Nanobody design against an actinomycete DUF2442 protein

The target is a DUF2442 domain-containing protein from Actinomycetes, and the sequence used may be just one domain of it.

Target sequence: MNRRDARFTAGPYDGKFLVAEEDASGSIAALVCDGRPGALETIADFWFADLRELEIGVTEDGWNVEWLPSGSLGTPR

The site spans strand residues Thr42 to Phe46 and Phe48, loop residues Ala10 to Tyr13 and Gly62 to Asn64, and helical residues Glu53, Gly57 and Asp61. The binder is a 117-residue nanobody, numbered sequentially rather than by an antibody scheme.

Starting design: QVQLQESGGGLVQAGGSLRLSCKASGISFSSYITTWYRQAPGKERELVALITRRGRTNTVDSVKGRFTISRDNVQNTVYLEMNNLKPEDTAVYYCNAWNPSYDRDYWGQGTQVTVSS

All structures and binding effects here are computed predictions, not experimental findings. Each candidate makes replacements in the binder and is compared with the working design, the best so far.

1. Carrying I33R/T52N/R56Y, the binder is predicted to bind far less readily. In the working design, CDR1 Ile33 rests against target Pro12, Gly62 and Trp63. In CDR2, Thr52 hydrogen-bonds to target Asp61, while Arg56 forms a salt bridge with that aspartate and lies against target Phe46 and Phe48. The candidate has no reliable placement, and the loss cannot be assigned to any one replacement.

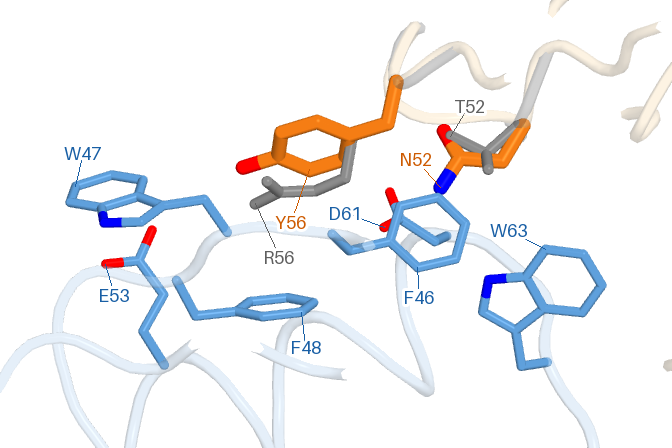
R56Y and T52N laid onto the earlier pose near target Phe46, Phe48 and Asp61, with old side chains gray, new ones orange and target residues blue. Throughout, dashed lines are the polar contacts of just the one model drawn; the text follows the consensus of the predictions, so the two can differ.

2. For the I33L/R56Q mutant, predicted binding is greatly diminished, and the modelled complex is uncertain. Leucine keeps position 33 nonpolar but moves its branch point. Glutamine lacks the charge that pairs Arg56 with target Asp61. Either change could be responsible.

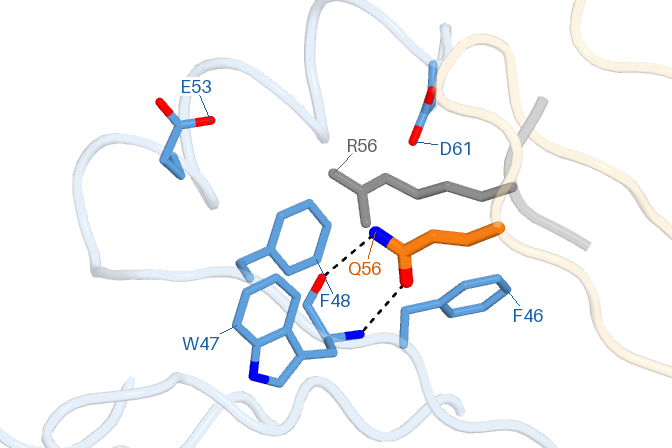
R56Q beside target Phe46, Trp47, Phe48 and Asp61.

3. What I33R/W98F does is sharply reduce predicted binding. Trp98 in CDR3 covers target Ala10, Gly11 and Pro12, and phenylalanine offers a smaller ring. Arginine brings charge to the largely nonpolar surroundings of Ile33. Both are plausible costs, but no dependable pose emerges to separate them.

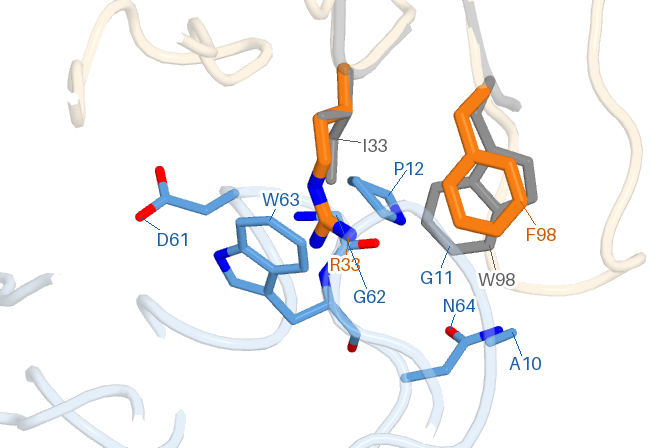
I33R and W98F laid onto the earlier pose, near target Ala10 to Pro12 and Trp63.

4. With L50H, the binder is expected to bind much less avidly. Leu50 in CDR2 nestles against target Tyr13 and Trp63, whereas the histidine variant cannot be placed with confidence. This aromatic patch probably suits a flexible hydrocarbon better than a flat, polar ring.

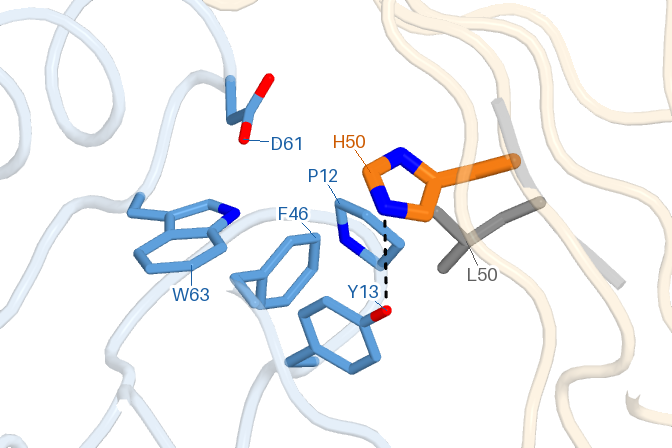
L50H among target Pro12, Tyr13, Phe46 and Trp63.

5. Upon R54Y, the complex is predicted to form far less readily. Arg54 in CDR2 lies along target Glu60 and Asp61. The candidate's pose is unresolved, so lost charge complementarity and a poorly fitting ring both remain possible causes.

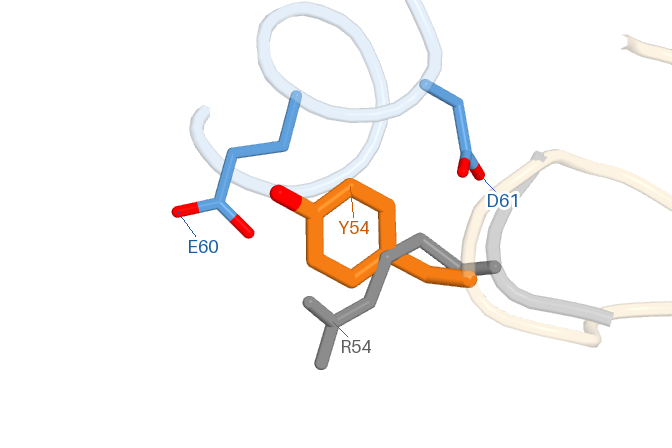
R54Y beside target Glu60 and Asp61.

6. Carrying R53P/P100G, the binder is predicted to bind more readily. Arg53 in CDR2 hydrogen-bonds to the target backbone from Thr59 to Asp61; proline gives up those bonds and simply rests against Asp61. In CDR3, Pro100 only touches target Gly62, whereas glycine forms a backbone-to-backbone hydrogen bond with it. Binder Arg54 also gains a salt bridge to target Glu53 and a backbone hydrogen bond to target Asp61. A stiffer CDR2 and a more pliable CDR3 may both help, though neither is tested alone. This becomes the working design.

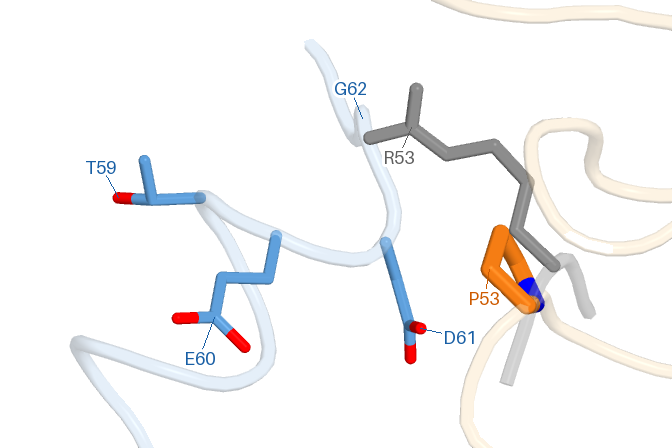
R53P beside target Thr59 to Gly62.

7. In the P53Q/T57L mutant, predicted binding falls steeply, leaving no trustworthy pose. Glutamine removes the backbone restraint of Pro53 next to target Asp61. Leucine adds bulk in CDR2 where Thr57 only grazes target Phe46. Their separate effects are unknown.

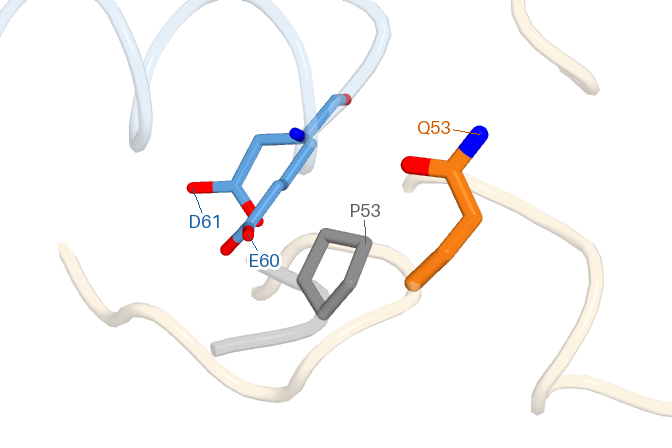
P53Q beside target Glu60 and Asp61.

8. The effect of N58E is a large drop in predicted binding. Asn58 in CDR2 sits against Ala44 and Phe46 of the target strand, and the glutamate variant finds no convincing placement. A longer, negatively charged side chain may be unwelcome beside these nonpolar residues and target Asp45.

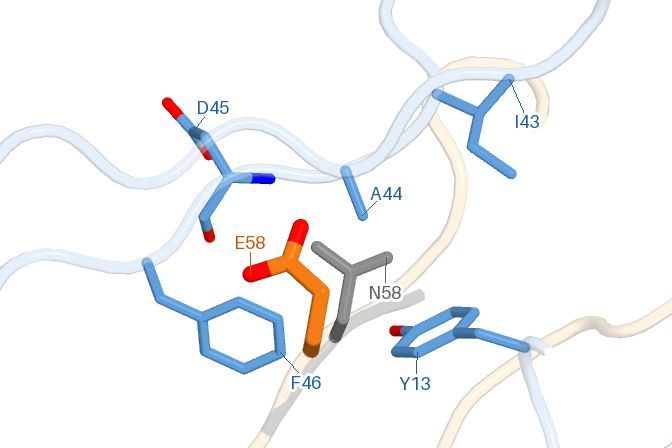
N58E near target Tyr13 and Ile43 to Phe46.

9. With I33G/N58H, the binder is expected to bind less avidly. Glycine loses the contact Ile33 makes with target Trp63. His58 keeps target Ala44 but trades Phe46 for Tyr13. Elsewhere, binder Trp98 loses target Ala10 and Gly11, and binder Arg54 loses its salt bridge to target Glu53. Thinner nonpolar coverage may explain the decline, with neither replacement singled out.

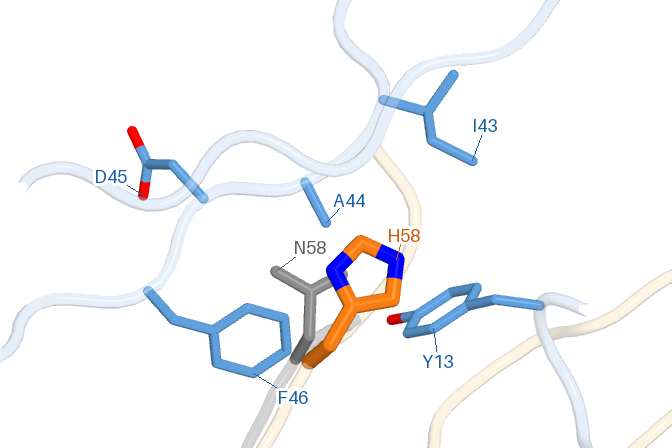
N58H near target Tyr13, Ala44 and Phe46.

10. Upon S31D/R54G/D103N, the modelled complex forms more readily. Position 31 in CDR1 and position 103 in CDR3 make no lasting target contact before or after. Gly54 gives up the arginine's salt bridges to target Glu53 and Glu60 but keeps the backbone hydrogen bond to target Asp61. The contacts do not explain the gain. They do suggest that charge is dispensable at 54, and that the earlier tyrosine may have been a problem of shape. All three replacements enter the working design.

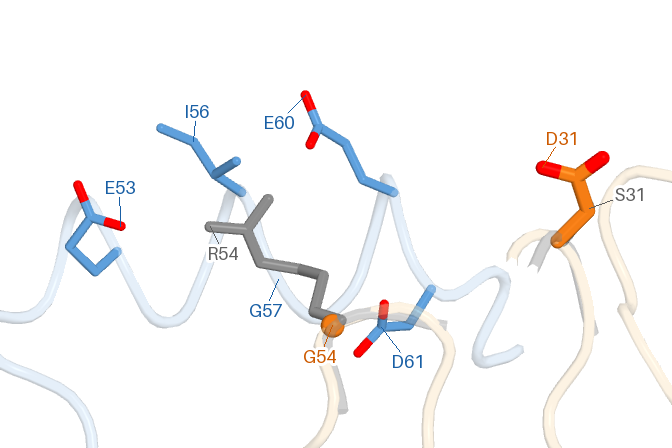
R54G and S31D, with target Glu53, Glu60 and Asp61.

11. Carrying L50F/R56I, the binder is predicted to bind far less readily, and its position on the target is unclear. Leu50 fits against target Pro12, Tyr13 and Phe46, where phenylalanine may be too bulky. Isoleucine lacks the reach of Arg56 across target Phe46 and Phe48, and its side chain cannot reproduce the hydrogen bond to the target's Trp47 backbone.

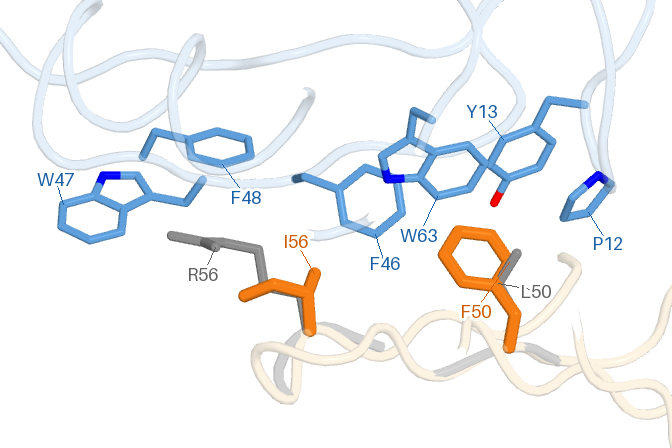
L50F and R56I laid onto the earlier pose, near target Tyr13, Phe46 and Phe48.

12. For the G100Q mutant, predicted binding is diminished. Glutamine touches target Gly62 and Asn64 but loses the glycine's backbone hydrogen bond to Gly62. Added contacts at binder Ile33, Leu50 and Thr52 do not compensate. CDR3 may approach this target loop best without a side chain here.

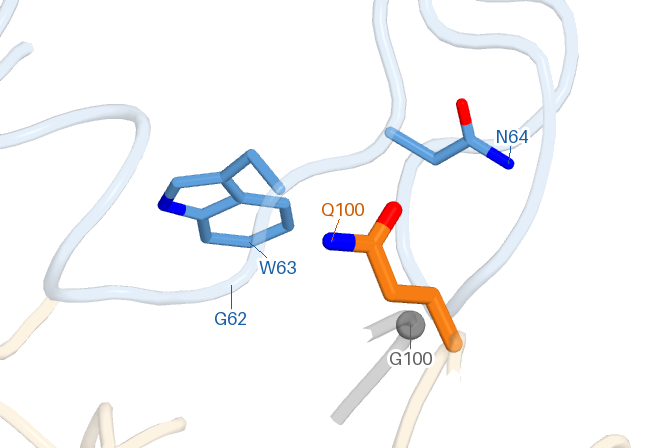
G100Q beside target Gly62, Trp63 and Asn64.

13. What N58P does is boost predicted binding. Proline keeps the asparagine's contact with target Phe46 and releases Ala44. Binder Leu50 regains target Trp63, Thr52 settles against target Asp61, and Arg56 forms a salt bridge with that aspartate. The hydrogen bonds from binder Arg56 to the target's Trp47 backbone and from binder Gly100 to target Gly62 disappear, so neither seems essential. A compact, rigid ring may seat CDR2 better than the larger glutamate or histidine. Pro58 joins the working design.

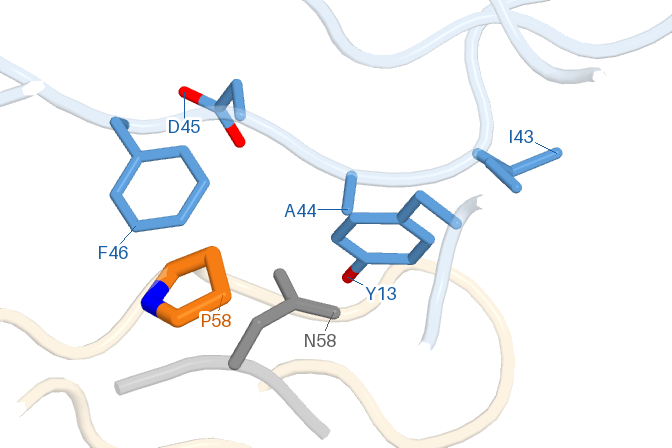
N58P near target Ala44, Asp45 and Phe46.

14. With P53Y/R56V/T59K, the binder is expected to bind much less avidly, and no credible pose is found. Tyrosine replaces the small Pro53 ring beside target Asp61, and valine cannot supply the Arg56 salt bridge. Binder Thr59 pairs backbone to backbone with target Asp45, which lysine could in principle also do. As in every other Arg56 variant, accompanying changes obscure the cause.

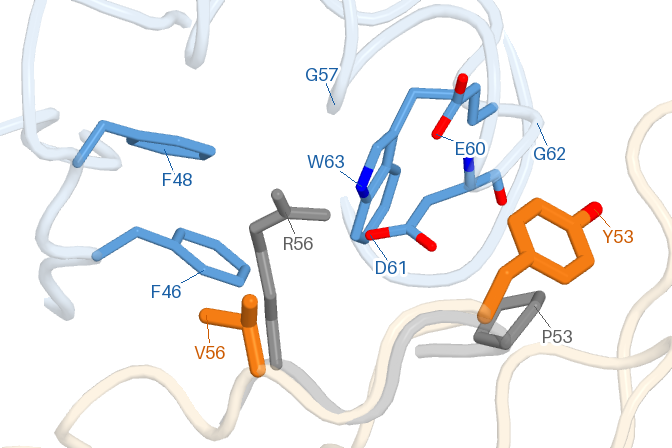
R56V and P53Y laid onto the earlier pose, near target Phe46, Phe48 and Asp61.

15. Upon L50T, the complex is predicted to form far less readily. Leucine contacts target Pro12, Tyr13 and Trp63; threonine keeps Trp63 but otherwise offers only a hydrogen bond to Tyr13. Binder Ile33, Thr35 and Leu47 close in on target Pro12 without making up the loss. Taken with histidine and phenylalanine, this suggests that both leucine's shape and its nonpolar character matter.

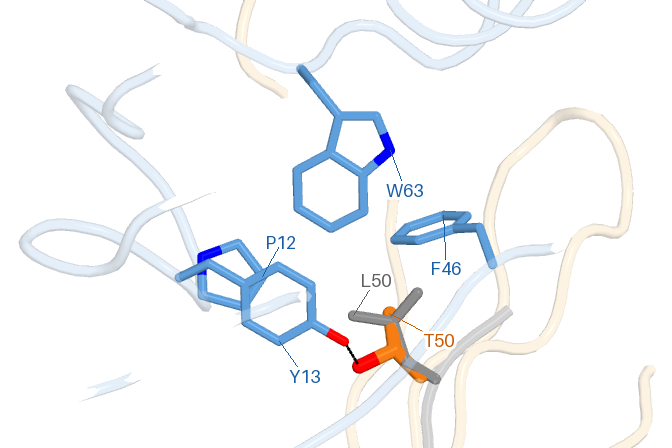
L50T among target Pro12, Tyr13, Phe46 and Trp63.

16. Carrying W98F/G100D, the binder is predicted to bind less readily. Phe98 retains target Ala10 and Gly11 but loses the tryptophan's reach to Pro12 and Asn64. Asp100 hydrogen-bonds to target Asn64, which glycine only brushes. The new bond apparently fails to offset the smaller ring, the added side chain at 100, or both.

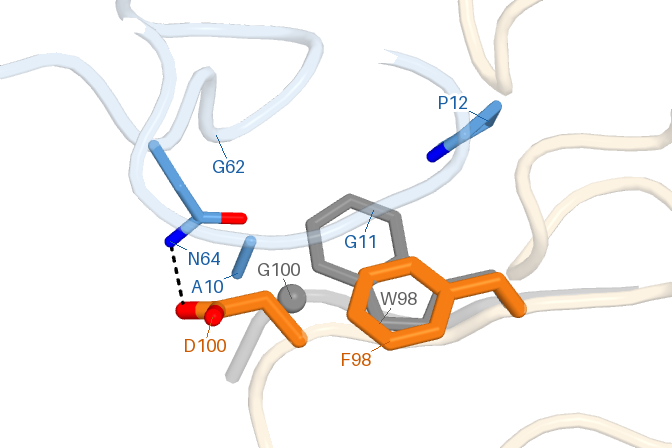
W98F and G100D beside target Ala10 to Pro12, Gly62 and Asn64.

17. In the T35I/P53I/W98S mutant, predicted binding is greatly diminished, with no well-defined complex. Serine removes the broad Trp98 ring from target Ala10 to Pro12 and Asn64, a likely but unisolated cost. Isoleucines displace Pro53 beside target Asp61 and enlarge CDR1 Thr35, which only skims target Pro12.

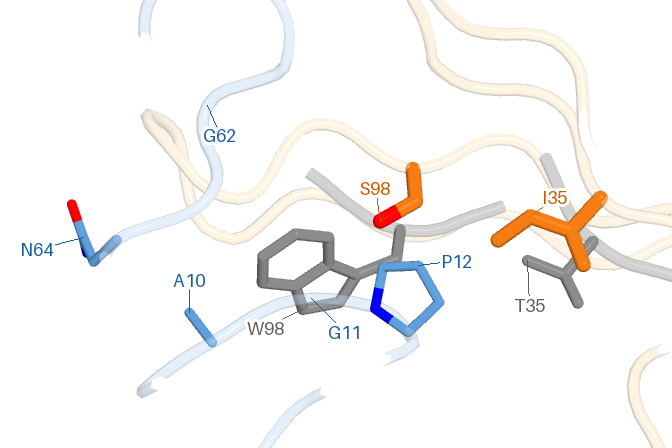
W98S and T35I near target Ala10 to Pro12 and Asn64.

The best design overall is candidate 13, carrying S31D/R53P/R54G/N58P/P100G/D103N. It is predicted to bind far better than the starting design, with a confidently modelled interface.

Final design: QVQLQESGGGLVQAGGSLRLSCKASGISFSDYITTWYRQAPGKERELVALITPGGRTPTVDSVKGRFTISRDNVQNTVYLEMNNLKPEDTAVYYCNAWNGSYNRDYWGQGTQVTVSS

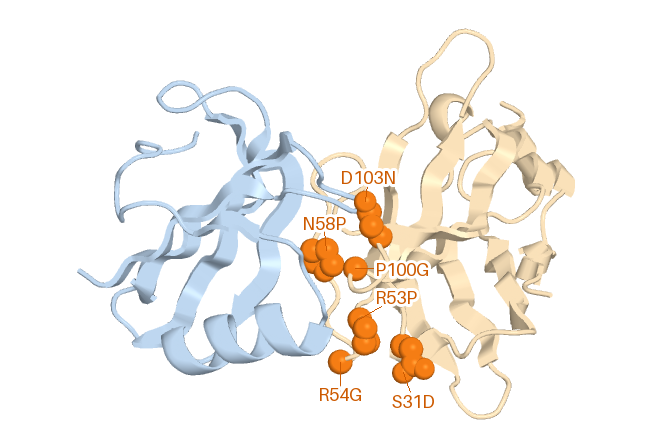
The final complex, with the target pale blue, the binder pale orange and side chains that differ from the start as orange spheres.

The predictions favor nonpolar coverage of target Pro12, Tyr13 and Trp63. Binder Leu50 has the clearest support, flanked by Ile33 and framework Leu47, with Trp98 spanning target Ala10 to Pro12 and Asn64. Around target Asp61, they favor Thr52 as a hydrogen-bond partner, compact Pro53 and Gly54, and Arg56, which also covers target Phe46 and Phe48. Along the target strand they favor Pro58, with binder Thr59 and framework Asp61 pairing with the backbones of target Asp45 and Ile43, respectively. Glycine is preferred at binder position 100.

The changes to avoid, on these predictions, are polar residues at 50, tyrosine at 54, glutamate at 58 and glutamine at 100. Replacing Ile33, Thr52, Pro53, Arg56 or Trp98 also looks risky, although that evidence comes only from combined replacements.